The target is a pectinesterase inhibitor domain-containing protein from Phaseoleae.

Target sequence: MASKIDPILEYDFCVAFLSNKWHTPPSNLKDFVVTSIQQTKSNATNMVSIISNFLKNKSFDPYVKDCLRTCFDLYSDSVSALDNAVVAFKNKDFDTASTKVSVSLDSPVACQGLFNDKKGENKSPLTKENRAYFQFSVIPFVFIQMCRIHN

Starting minibinder: MRRSRARRRERIRELLFREADGLVRRLLERNRPVLEDEDVSGEALREIVKQFAKEMEEIRERLERLPRR

Backbone model:
């Protein structure tokens, strides 16, 4: 499950750019942005599932479990924020859309940082996933900004 | 110290938004000739994407080093 979201920026997204999708009309850019938000939401949903599975099927000390529960909430909030971002973007409210996507950008950073409370014993089971999610989450943000300033 | 946790989360959000917004503005300005060229190549677009990805990774690394309190 988690492996199929690995390097979308490096494979599918770069292929779209190398195919000169950037030359397409503004309507194509709009659809591209909505798709990137929905893909980021799918990635956030995957993170919720991964964390739930870790909490159910793995033995972690109480501190790590508490961090995982907080990460679950952070990524659950990201799912909701990205739904709101799609609505805002479709209504051409790019300020709101940008703010909502930035909530998604914040979640992996806040989650990863929680595991540092053990004095450098960062045993985060989510390091690779948090990094990948951040990279995917910046894509819709960048294109929303391009929609704001691109004529 | 109660405000340190809220301040850290808010600081991450503020810096992330500012850094990413600044990055987008710089990318658009730096690559304006390429982006305005109707013959823009896939290799030129790939270079822009690579630069963006690298700079976003640097932003992430800096934000992860902020005190998490």

All structures and outcomes here come from computational prediction, and none from experiment.

## Trial 1: Leu16, Asp39 and Glu64

Mutating binder leucine 16 to valine, aspartate 39 to serine and glutamate 64 to methionine makes predicted affinity much lower. In the starting design, Leu16 on helix 1 rests against target Leu105 and Asp106, Glu64 on helix 2 meets target Val109 and Gln112, and loop residue Asp39 only grazes target His23. The variant cannot be placed reliably. Valine may be too short, but no mutation is tested alone.

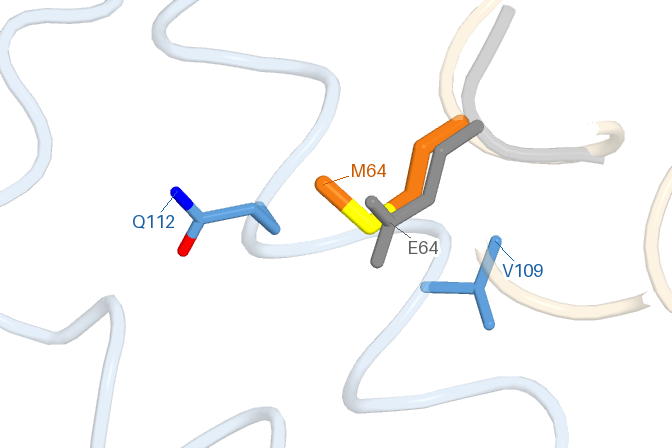
Glutamate 64 to methionine, with the old side chain gray, the new one orange, and target Val109 and Gln112 blue. Each close-up shows one of several predicted models, with close polar atoms joined by dashes; the text follows the consensus of the predictions, so the two can differ.

## Trial 2: Leu16, Val24 and Arg68

Leucine 16 to histidine, valine 24 to tryptophan and arginine 68 to tyrosine give much lower predicted affinity, with no dependable pose. Histidine is more polar than Leu16, tryptophan could crowd target Gln145, and tyrosine cannot reproduce Arg68's salt bridge to target Asp117. Any of these could contribute.

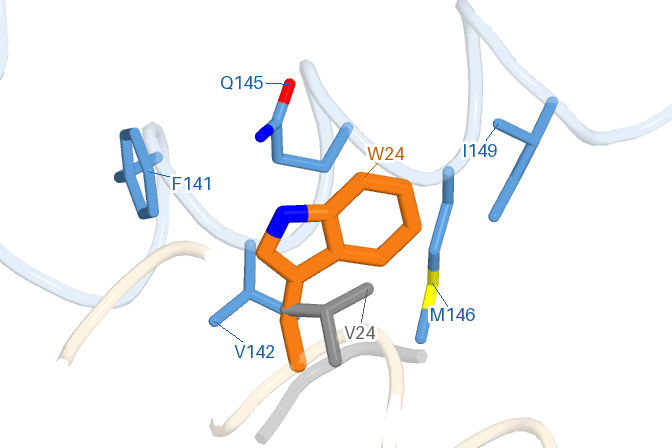
Valine 24 to tryptophan, near target Val142, Gln145, Met146 and Ile149.

## Trial 3: Gly42

With glycine 42 changed to phenylalanine, predicted affinity is much lower. This helix 2 glycine just brushes target Leu18, so an aromatic ring may not fit there. The variant's placement is too uncertain to confirm a clash.

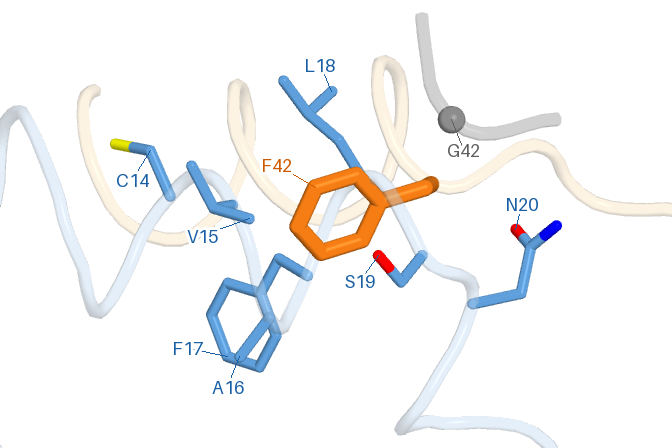
Glycine 42 to phenylalanine, near target Cys14, Val15 and Leu18.

## Trial 4: Arg2

Arginine 2 to serine yields higher predicted affinity, and this variant becomes the incumbent. Neither side chain keeps a stable contact with the target, but neighboring binder Met1 now lies against target Thr70. The benefit is probably indirect, perhaps from letting the N-terminus settle.

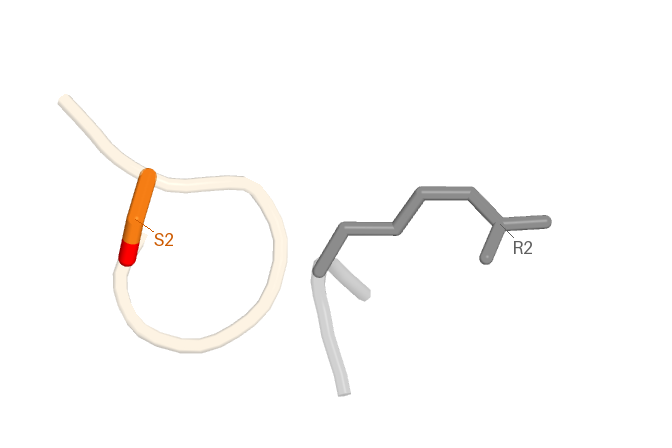
Arginine 2 to serine, with no target residue close enough to draw.

## Trial 5: Arg46

Predicted affinity is lower than the incumbent's when arginine 46 becomes methionine. The helix 2 arginine has no consistent partner, whereas methionine reaches target Val109 in a shifted pose. Binder Met56 meanwhile leaves target Val138, and Glu64 loses a backbone hydrogen bond with target Asn116. The new hydrophobic contact apparently does not repay these losses.

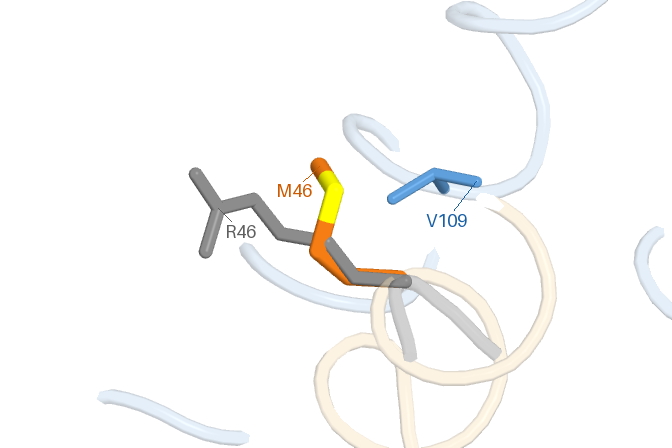
Arginine 46 to methionine, beside target Val109.

## Trial 6: Arg8, Phe17 and Arg25

Arginine 8 to glutamine, phenylalanine 17 to isoleucine and arginine 25 to histidine together leave predicted affinity much lower. In the incumbent, these helix 1 residues touch the target: Arg8 at Gly113, Phe17 at Ser98 and Phe141, and Arg25 at Ile149. No credible pose emerges for the variant. Losing the aromatic pairing is a plausible cause, though both shortened arginines could also matter.

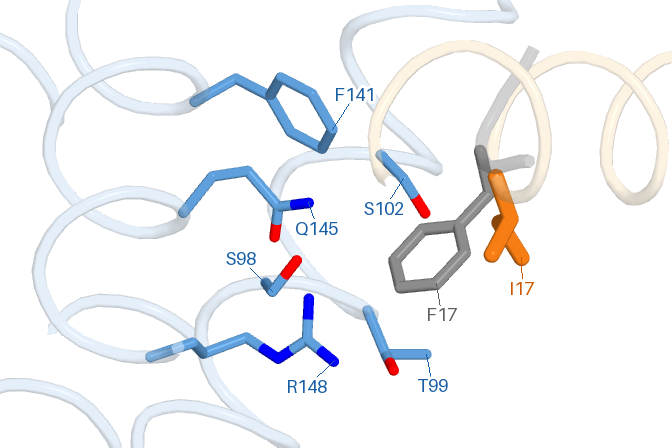
Phenylalanine 17 to isoleucine, near target Ser98, Ser102 and Phe141.

## Trial 7: Met1

Changing methionine 1 to serine results in lower predicted affinity. The methionine lies against target Thr70, while serine finds no lasting contact. A long, nonpolar side chain seems useful even at the chain's end.

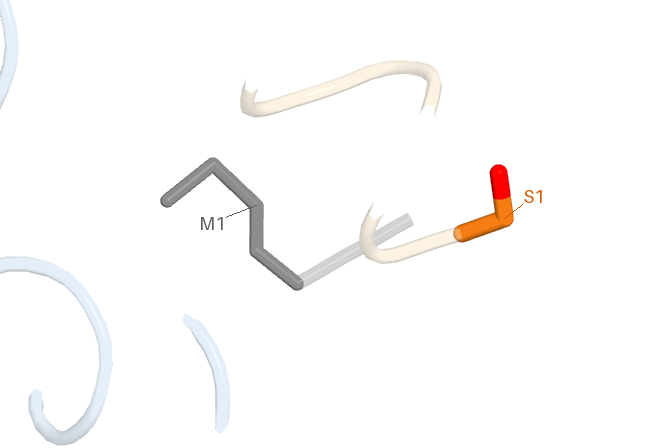
Methionine 1 to serine, with no target residue in drawing range.

## Trial 8: Arg60

For arginine 60 to isoleucine, predicted affinity is much lower. This helix 2 arginine lies against target Arg131 and Phe134, despite sharing Arg131's charge. Removing that repulsion might seem helpful, yet the variant has no reliable pose. Arginine's reach may matter more, or the β-branched isoleucine may suit the helix less well.

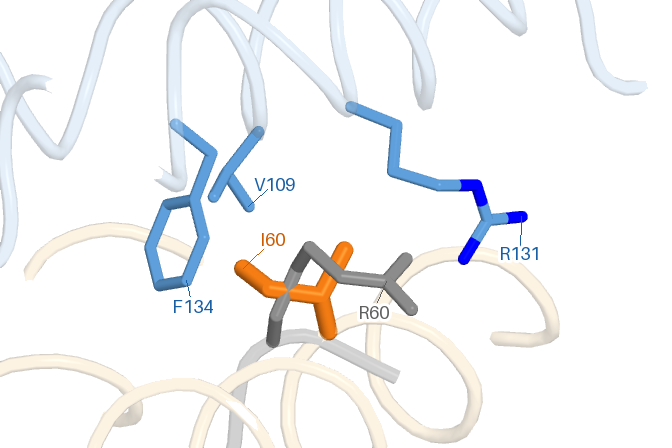
Arginine 60 to isoleucine, near target Val109, Arg131 and Phe134.

## Trial 9: Ala53

Alanine 53 to proline brings much lower predicted affinity. The light contact at this position moves from target Ile8 to Cys14 as the pose shifts. Binder Met1 loses target Thr70, and binder Ile12 loses target Ala110. Proline lacks a backbone amide hydrogen and probably distorts helix 2, which could explain such distant effects.

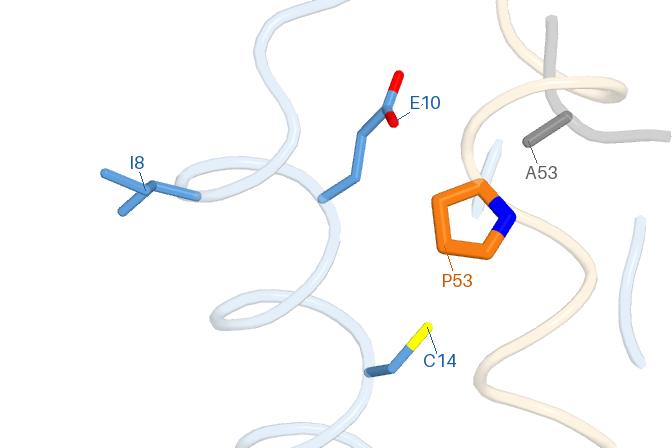
Alanine 53 to proline, near target Ile8, Glu10 and Cys14.

## Trial 10: Arg5

When arginine 5 becomes asparagine, predicted affinity is lower. On helix 1, the arginine forms a salt bridge with target Asp66, hydrogen-bonds to Thr70 and lies against Thr70 and Leu114. Asparagine only skims the latter two. The binder shifts, bringing its Val49 onto target Phe143 and its Arg68 into a salt bridge with target Asp117, but separating its Phe17 from target Phe141. The lost packing may outweigh these gains.

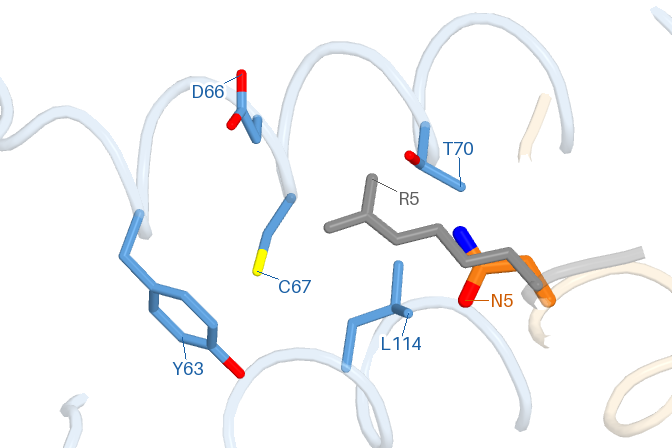
Arginine 5 to asparagine, near target Asp66, Thr70 and Leu114.

## Trial 11: Met1

Methionine 1 to alanine makes predicted affinity much lower. Like serine, alanine gives up the contact with target Thr70, supporting the idea that length matters here. The contacts do not explain why alanine fares worse than serine.

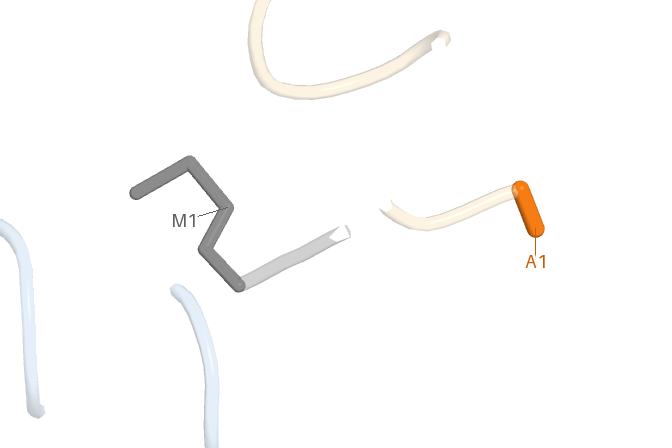
Methionine 1 to alanine, with no target residue near enough to show.

## Trial 12: Asp21

Predicted affinity is much lower with aspartate 21 mutated to proline. The aspartate hydrogen-bonds to target Gln145 and pairs with target Arg148, while the variant cannot be docked with confidence. Proline removes the carboxylate and probably bends helix 1, and the two effects cannot be separated.

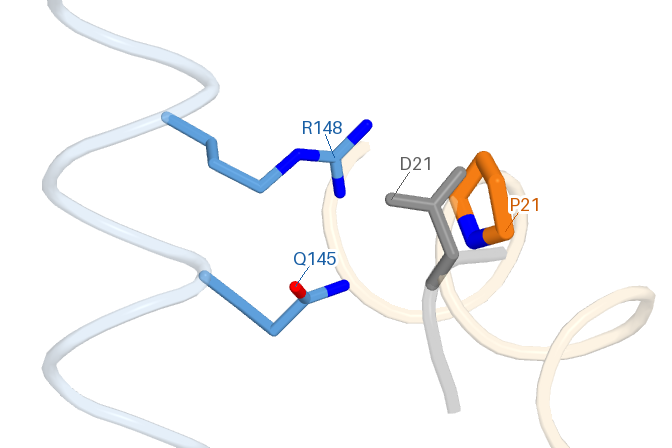
Aspartate 21 to proline, beside target Gln145 and Arg148.

## Trial 13: Arg9, Gly42 and Arg68

Arginine 9 to lysine, glycine 42 to isoleucine and arginine 68 to leucine leave predicted affinity about the same, and the incumbent stays. Lys9 still touches target Leu74 but drops the salt bridges to Asp77 and Asp106. Position 42 trades a backbone hydrogen bond with target Tyr11 for contact with Trp22. Position 68 trades a hydrogen bond with target Tyr63 for packing against Asp117.

New packing may offset the polar losses. Position 42 can evidently hold more than glycine in this combination, despite the phenylalanine result.

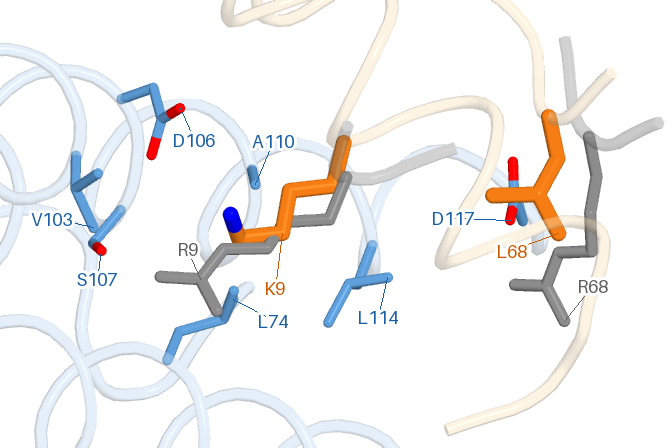
Arginine 9 to lysine and arginine 68 to leucine, with target Leu74, Asp106 and Asp117.

## Trial 14: Arg5, Leu45 and Glu64

Combining arginine 5 to threonine, leucine 45 to phenylalanine and glutamate 64 to methionine gives much lower predicted affinity. Thr5 loses the bonds to target Asp66 and Thr70 and only grazes Thr70 and Leu114. On helix 2, Phe45 meets target Cys14 in place of Val15 and Leu18. Met64 stays against target Val109 and Gln112 but lacks the backbone hydrogen bond with Asn116.

New salt bridges, from binder Glu57 to target Arg131 and binder Arg68 to target Asp117, apparently cannot compensate. Which mutation costs most is unresolved.

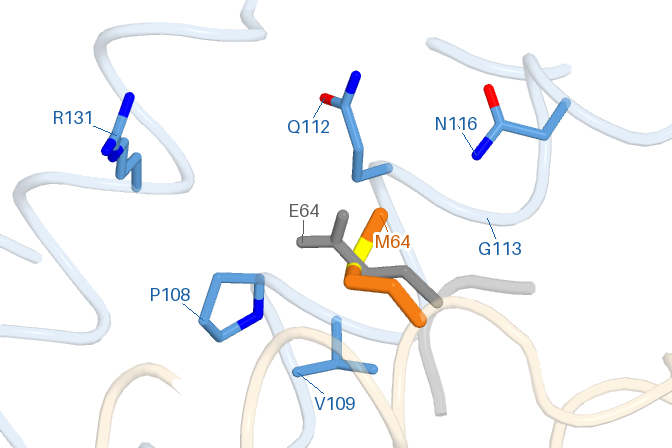
Glutamate 64 to methionine, near target Val109, Gln112 and Asn116.

## Trial 15: Val24, Arg25 and Glu57

After valine 24 to histidine, arginine 25 to tyrosine and glutamate 57 to leucine, predicted affinity is much lower. In the incumbent, Val24 rests on target Gln145 and Ile149, Arg25 also meets Ile149, and Glu57 lightly touches target Phe134 and Gln135. The variant has no trustworthy placement. Adjacent rings may crowd this patch, although the Glu57 mutation could contribute.

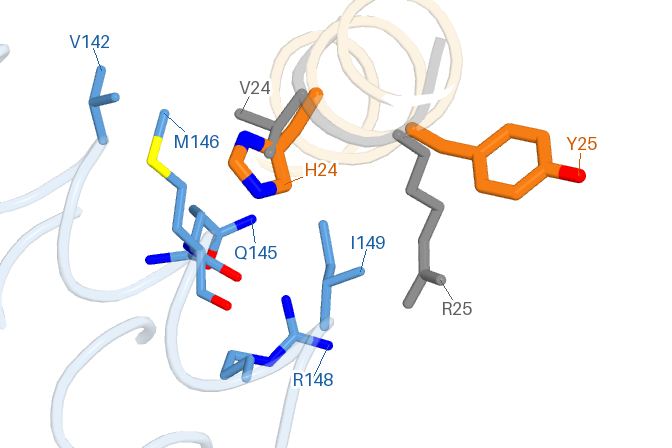
Valine 24 to histidine and arginine 25 to tyrosine, near target Gln145 and Ile149.

## Trial 16: Arg5, Glu38 and Leu45

Arginine 5 to valine, glutamate 38 to glycine and leucine 45 to alanine produce much higher predicted affinity, making this the incumbent. Val5 keeps only the packing against target Thr70, so the Asp66 salt bridge is dispensable here. Gly38 brushes the target's Ser27 to Leu29, where glutamate had no regular contact. Ala45 meets target Phe32 instead of Val15 and Leu18.

The pose shifts: binder Arg8 gains target Ala110 and a salt bridge to Asp117, and binder Met1 moves from target Thr70 to Asp73. Binder Ala20 leaves target Phe141, and Glu64 loses its backbone bond with target Asn116. Smaller side chains and a more flexible loop may let the helices seat better, but no single mutation can take the credit.

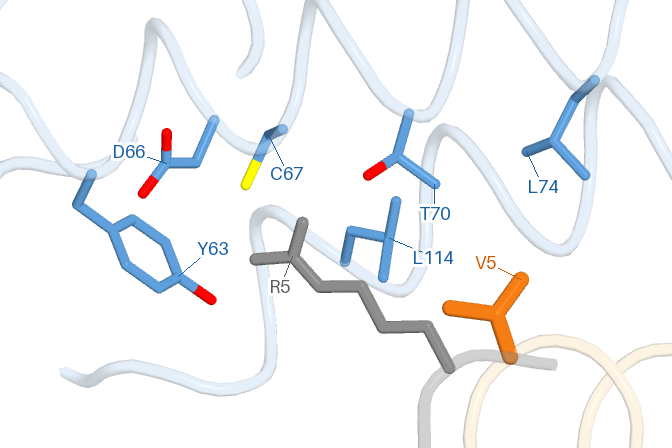
Arginine 5 to valine, near target Asp66, Thr70 and Leu114.

## What the predictions favor

The best design carries Ser2, Val5, Gly38 and Ala45. Its interface is confidently modelled, and its predicted affinity is much higher than the starting design's.

Final sequence: MSRSVARRRERIRELLFREADGLVRRLLERNRPVLEDGDVSGEAAREIVKQFAKEMEEIRERLERLPRR

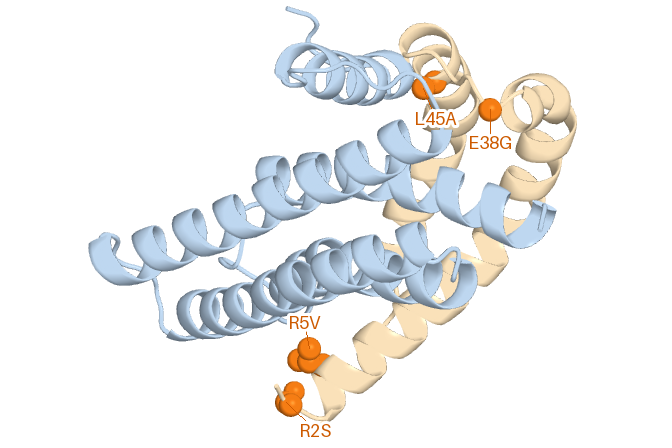
The final complex, with the target pale blue, the binder pale orange and the mutated side chains as orange spheres.

On helix 1, the predictions favor positive charges facing the target's aspartates: Arg8 at Asp117, Arg9 at Asp77 and Asp106, and Arg13 at Asp106. Hydrophobic Ile12, Leu16 and Phe17 cover target Val109, Leu105 and Phe141, while Val24 and Leu28 meet target Ile149.

On helix 2, nonpolar Ile48, Val49, Phe52 and Met56 cover the target's Val138, Ile139, Val142 and Phe143. Binder Glu57 hydrogen-bonds to target Tyr11 and Gln135, and binder Arg46 now pairs with target Asp12. Most of these preferences are inferred from contacts and not tested individually.

Single mutations support keeping long side chains at binder Met1 and Arg60, and choosing serine over arginine at 2. Small residues at 5, 38 and 45 are favored as a set. The predictions argue against prolines within the helices, phenylalanine at 42, asparagine at 5 and methionine at 46, and more tentatively against rings at 24 or replacing Leu16.